# Fitting a minibinder to L-aspartate 1-decarboxylase

The binder in this study covered a patch of L-aspartate 1-decarboxylase from Mucilaginibacter sp. OK283 made of a short helix, a glycine-rich loop, and a strand running into the tail of the chain.

Target sequence: MLIVLKSEIQHILVTAVDPSGEDFLQLDEAILVAAKILENEKVLICSQANGARIETYVRKATSGDGTCCISGPATKLMTKGDRIGIMTFAQWGTNDSRSGYPVIINAGKGIR

Starting minibinder, 85 residues long: NKDDLVVEVEMDSLKKTANIVLYIKGQPPINVIVKEVIVKDGIATIVFDKSQVGELAKHIGTPSVLVIEQDGEFTVANVRVKRAQ

Predicted structure:
């Protein structure tokens, strides 16, 4: 069995933080669908600002507004306005098909 | 054309044949029909086909998410529909 990159979202903007909330990352459903990431999936989030790497899990947010909200203890190391990476991993057998993976999403683009 | 609606995204290249979906809060996903793509100075301007202008005009300025797939590569961008300049 191998642990391999399943999905990566690159350079996504943190739009909100909730320090008093439960421990999760809330992410726009359209982005989750594009990245093939499921609700409650474990993810590794990485800060471009300070290099912090934190495991959490995903909750979905309503599609359309680009929500990326970090809730709970991770807010000690990551804040609104940060650019982060989000990665998820799969355990695949050496003979398993990996067609369509890894899914790589560039989220660092956009005009405000 | 001053009556056109557009979105802008930071991209160096974008094909008119790209698969483009627009997500507006409270609306079903919109499969974008592209009238024209203009790429200039690292910005791709996507001009919506006239068939979609009536509906999209209701959502000018509303924060939206654009998902672009071309040549196996995905881009996600925060955008707002606006009138062409």

At the outset, binder residues S64 and V65 made backbone hydrogen bonds with G64 in the target's loop, while F74 and V76 did the same with N106 in its strand. The binder's Y23 lay against target A30 and S63, and its K25 formed a salt bridge with target D65.

Each round changed the best design so far, called the incumbent, and every substitution refers to the binder. All structures here, and all gains, losses and ties, were computed rather than measured.

Round 1. V65H and V67M changed the fifth strand, where V65 was packed against and hydrogen-bonded to target G64, and V67 grazed target A34. Predicted affinity was far lower, and the variant could not be placed reliably on the target. The larger side chains may have crowded this strand away from the surface, though either could have been responsible.

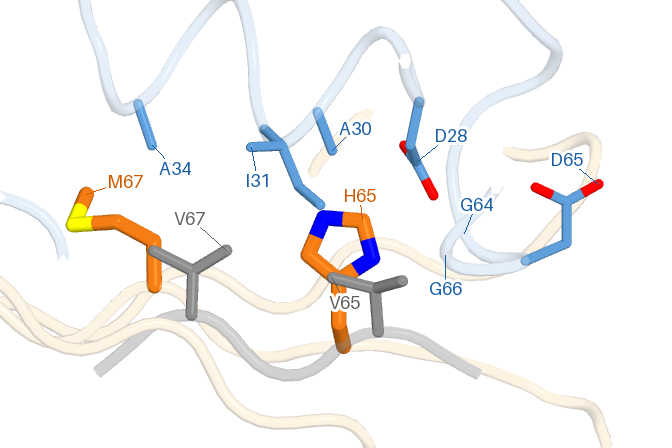
V65H and V67M are shown near target A30, A34 and G64, with old side chains in gray, new ones in orange and target residues in blue. In every panel, a dashed line is a polar contact in that particular model; the discussion ignores those that don't recur across predictions.

Round 2. E10S shortened a first-strand glutamate that rested against target K109. Predicted affinity was essentially unchanged, so the starting design stayed. Serine kept the contact and added a backbone hydrogen bond with K109, which suggests that the glutamate's negative charge had contributed little despite the neighboring lysine.

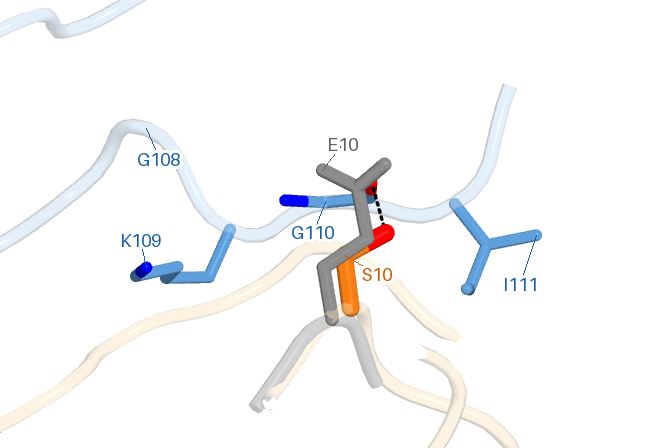
E10S is shown beside target G108, K109, G110 and I111.

Round 3. G26L replaced a loop glycine that brushed target S63, and V65R replaced the valine lying on target G64. The pair gave much lower predicted affinity. No dependable binding arrangement emerged, leaving no new contacts to read. Arginine may have been too long for the valine's place, or the binder's loop may have needed glycine's flexibility.

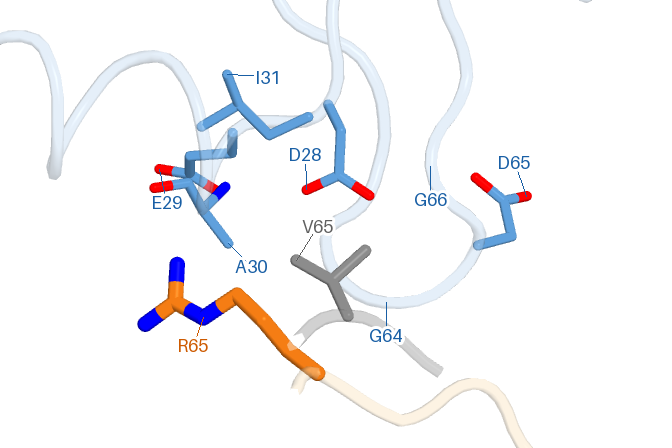
V65R is laid onto the earlier design's pose, near target D28, A30, G64 and D65.

Round 4. I24N and V79W altered residues at the fringe of the interface: I24 lightly touched target S63 and G64, and V79 just reached target I111. Predicted affinity came out far lower. The tryptophan settled against I111, but binder S64 and V65 lost their backbone hydrogen bonds to target G64. Extra packing at the tail apparently could not offset a looser hold on the loop.

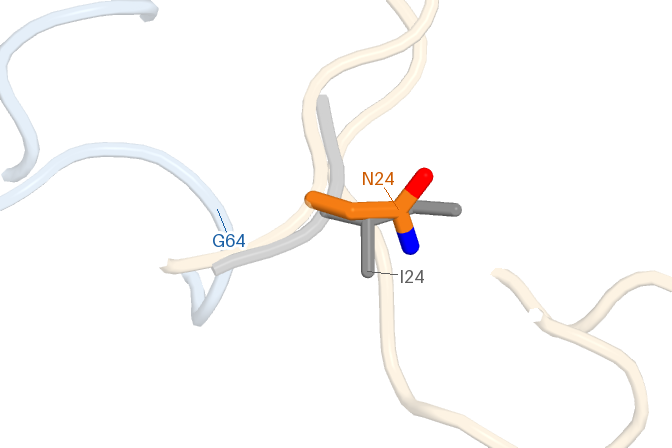
I24N is shown with target G64.

Round 5. K25R exchanged the lysine paired with target D65 for arginine, while V67N put a polar amide where valine had skimmed target A34. The result was a much lower predicted affinity. Arginine preserved the salt bridge and asparagine stayed near A34, but binder V65 lost its backbone hydrogen bond to target G64. A polar group may have suited this nonpolar spot poorly, although V67N was not tested alone.

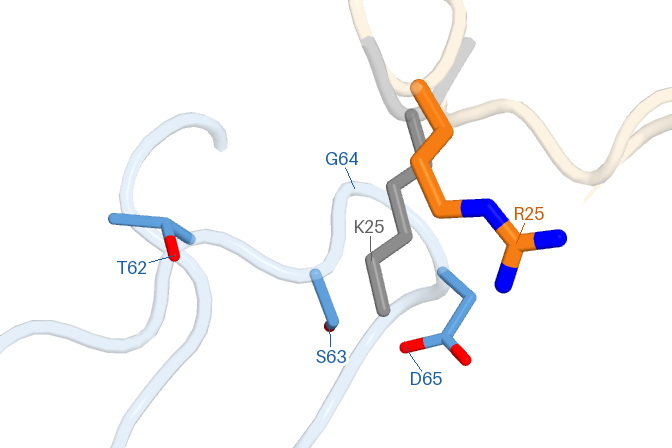
K25R is shown beside target T62, S63, G64 and D65.

Round 6. A77N enlarged a sixth-strand alanine that made glancing contact with target K109 and G110. Predicted affinity was lower. Asparagine brushed target G108 instead, binder V76 gained a backbone hydrogen bond to that glycine, and binder T75 met target N106. However, the salt bridge from binder K25 to target D65 disappeared, so making room for the larger residue probably disturbed the fit elsewhere.

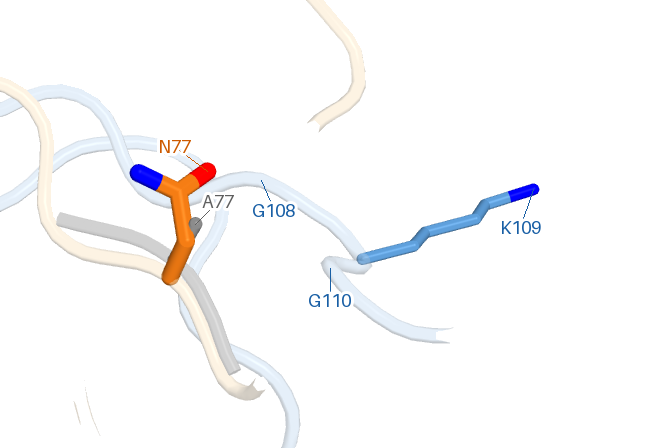
A77N is shown near target G108, K109 and G110.

Round 7. E8K reversed the charge of a residue leaning on target I111, and V65Y replaced the valine at target G64 with an aromatic ring. Predicted affinity was far lower, with no trustworthy placement of the binder. Histidine, arginine and tyrosine at position 65 had now all accompanied this result, pointing to limited space there, though each had come with another substitution.

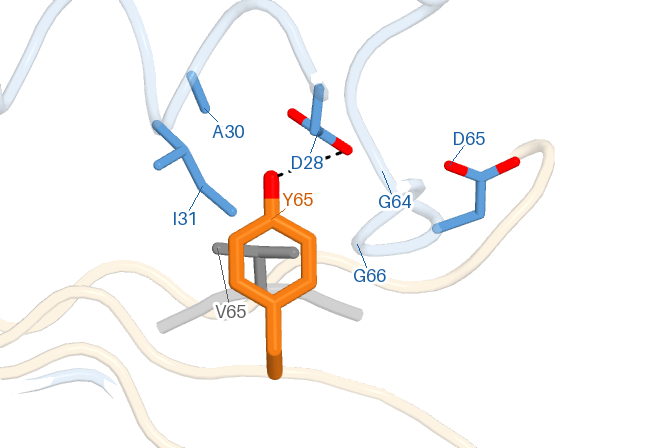
V65Y is shown among target A30, I31, G64 and D65.

Round 8. E8W and E10K removed the first-strand glutamates that lay against target I111 and K109, respectively. Predicted affinity stayed about level. Tryptophan only skimmed target I111 and R112, whereas lysine packed against K109 and I111 and made a backbone hydrogen bond with K109. Binder V9 also reached K109, while binder V76 lost touch with target I31. These small changes may have cancelled out.

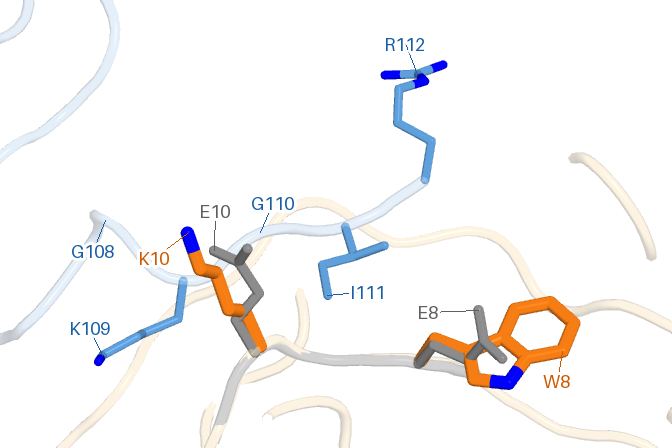
E8W and E10K are shown beside target K109, I111 and R112.

Round 9. E10R, on its own, put a positive charge in place of the glutamate touching target K109. It made no appreciable difference to predicted affinity. Arginine formed the same contacts as lysine had, and binder R80 came close to the like-charged target R112. Position 10 seemed fairly indifferent to charge, having accepted negative, neutral and positive residues.

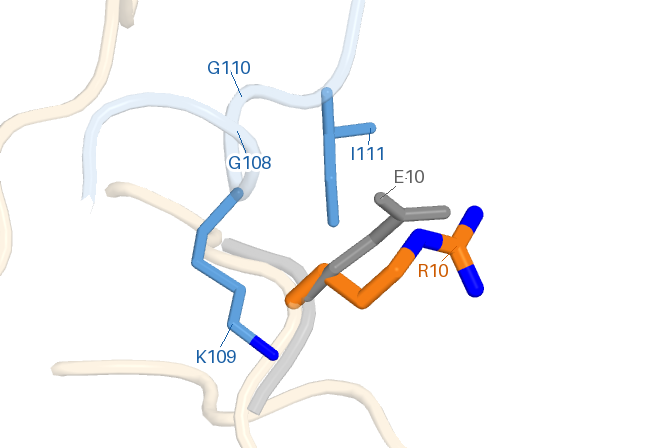
E10R is shown with target K109, G110 and I111.

Round 10. E10R, at the contact with target K109, was combined with A77L, at the alanine bordering target K109 and G110. This time predicted affinity was far lower. Leucine found no lasting contact, and arginine merely grazed target K109, G110 and I111. Because E10R alone had been neutral, leucine was the likely cause. Like asparagine, it was probably too large to let the target's tail lie close.

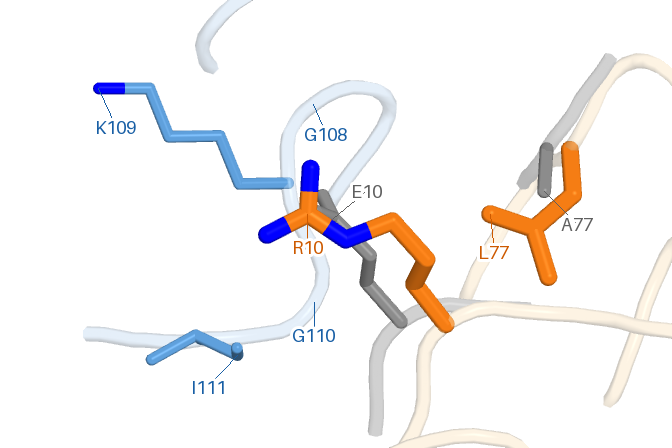
E10R and A77L are shown along the target's tail from G108 to I111.

Round 11. N78Y replaced a sixth-strand asparagine in light contact with target G66, G110 and I111. Predicted affinity hardly moved. The tyrosine rested against target D65, but a ring against a charged loop residue presumably buried too little nonpolar surface to matter.

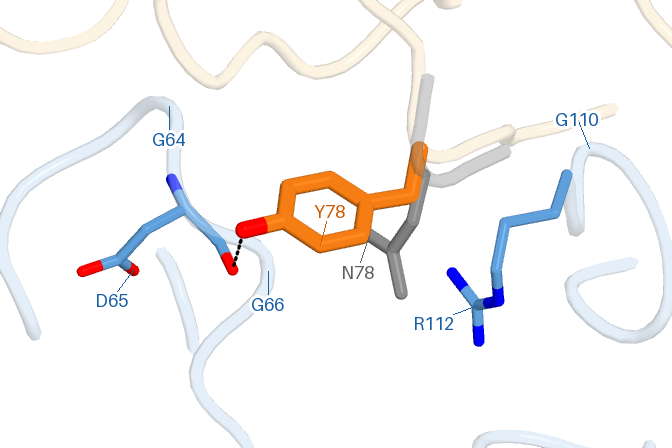
N78Y is shown near target D65, G66, G110 and R112.

Round 12. E8I changed the glutamate on target I111, and I43L changed a fourth-strand residue with no consistent target contact. Predicted affinity was about the same, and the starting design remained the incumbent. Position 8 lost its contact while the new leucine reached target R112, plausibly an even trade at the edge of the site.

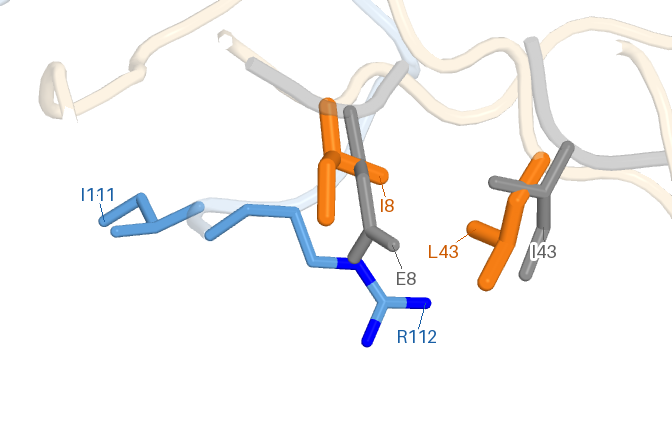
E8I and I43L are shown with target I111 and R112.

Round 13. V9A trimmed a first-strand valine that brushed target G110 and I111, and A57S added a hydroxyl to a helix residue with no regular target contact. Predicted affinity was higher, and this variant became the incumbent. Neither new residue held a steady contact with the target, so their contacts do not explain the gain. A subtle adjustment within the binder is possible, from either substitution or both.

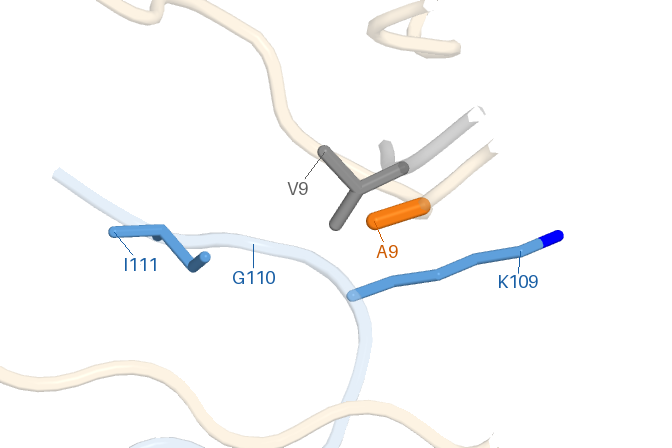
V9A is shown near target K109, G110 and I111.

Round 14. Y23W enlarged the ring lying on target A30, while K25A removed the lysine that lay along target G64 and formed the salt bridge with D65. Predicted affinity roughly matched the incumbent's, and neither substitution was kept. The binder shifted, with tryptophan covering target E29, A30, V33 and S63, and alanine touching only G64. Broader aromatic packing may have balanced the lost salt bridge.

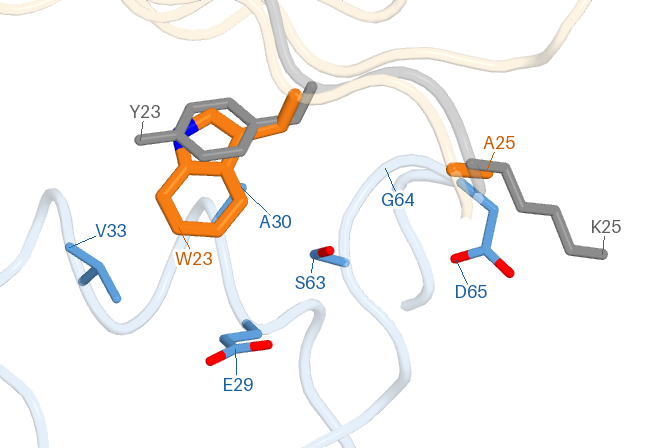
Y23W and K25A are shown beside target E29, A30, V33, S63, G64 and D65.

Round 15. F74K replaced a sixth-strand phenylalanine that sat against target I105 and shared a backbone hydrogen bond with target N106. With this single change predicted affinity was higher, and it was carried forward. Lysine retained those interactions and added a hydrogen bond to the backbone of target A34. Its hydrocarbon stem probably stood in for the ring, while its amino group reached a carbonyl near the end of the helix.

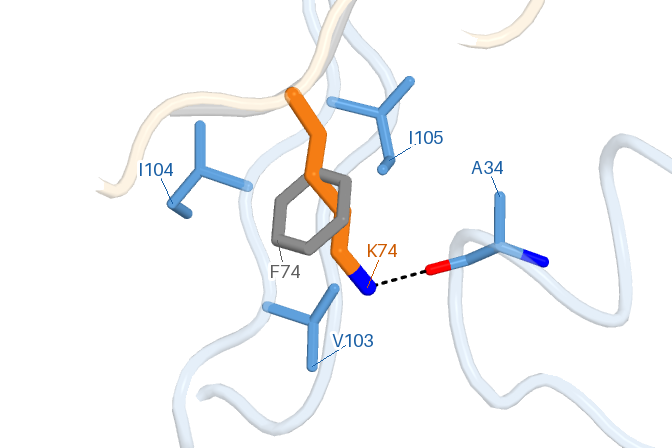
F74K is shown with target A34, V103, I104 and I105.

Round 16. V65P put proline in place of the valine on target G64, and T75E changed a threonine that just touched target N106. Predicted affinity was much lower. The binder moved, bringing proline against target D65, G66 and I111, while glutamate only grazed N106 and K109. Binder S64 lost its backbone hydrogen bond to target G64, and binder Y23 slid from target A30 to V33 and A34. Proline, which restricts the backbone and lacks an amide hydrogen, may have distorted the strand, though T75E could have contributed.

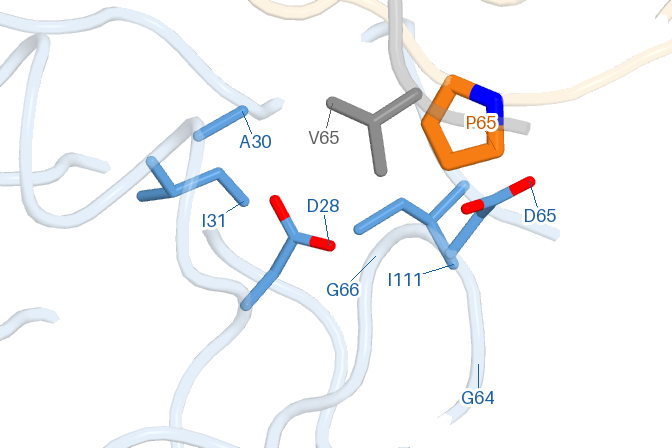
V65P is shown among target A30, G64, D65, G66 and I111.

Round 17. E10F replaced a glutamate that by now hydrogen-bonded to the backbone of target K109, and Y23W replaced the tyrosine on target A30. Predicted affinity was higher, making this the new incumbent. Phenylalanine lay against target K109 and R112, and tryptophan spanned target E29, A30, V33 and S63. Binder V65, V67 and V76 gained packing on target A30, A34 and I111, respectively, although V76 left I31. Unlike in round 14, tryptophan arrived with the salt bridge intact, which may have helped, but its effect cannot be separated from that of E10F.

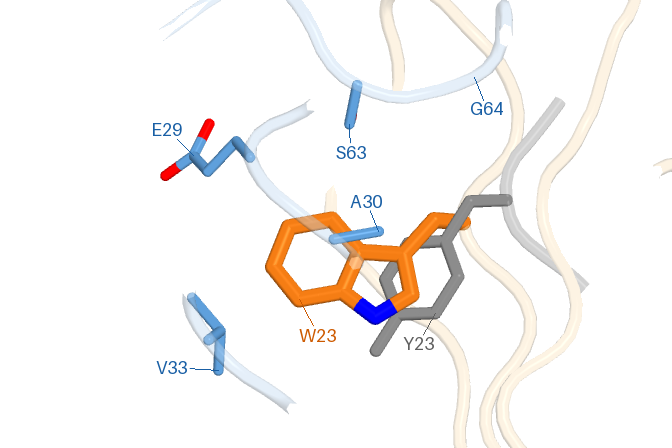
Y23W is shown beside target E29, A30, V33, S63 and G64.

The best design overall came from round 17 and carried V9A, E10F, Y23W, A57S and F74K. Its predicted affinity was far higher than the starting design's, and its interface was modelled with confidence.

Final sequence: NKDDLVVEAFMDSLKKTANIVLWIKGQPPINVIVKEVIVKDGIATIVFDKSQVGELSKHIGTPSVLVIEQDGEKTVANVRVKRAQ

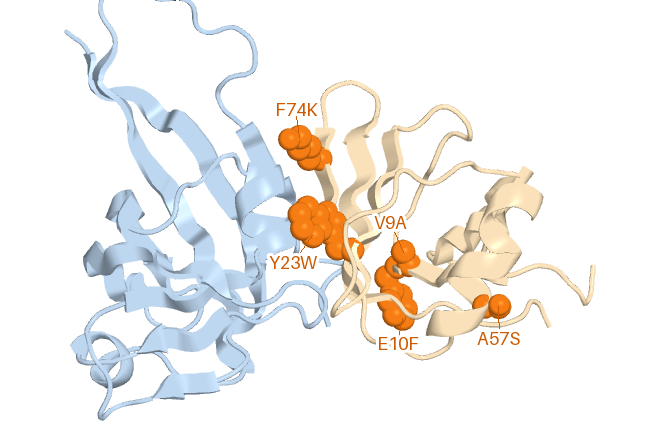
The whole final complex is shown with the target in pale blue, the binder in pale orange and the side chains that differ from the start as orange spheres.

For this target, the predictions favored a binder whose backbone lay close along the glycine-rich loop, the strand and the tail. In the final model, binder S64 paired with target G64, binder K74 and V76 with target N106, and binder N78 with target G110. Compact nonpolar side chains appeared to support that fit: valines at binder positions 65, 67 and 76, and alanine at 77.

Around that core, the favored design had aromatic rings at binder position 23, across the target's helix, and at position 10, against target K109 and R112, although their benefit appeared only together. Lysine was preferred to phenylalanine at binder position 74, where it could both pack and hydrogen-bond. Complementary charges completed the interface, with binder K25 opposite target D65 and binder D12 opposite target K109.

The predictions argued against enlarging binder A77. Less directly, since the substitutions came in pairs, they also disfavored bulky residues or proline at position 65 and methionine or asparagine at 67. Above all, they favored new contacts that left the hold on target G64 and D65 intact.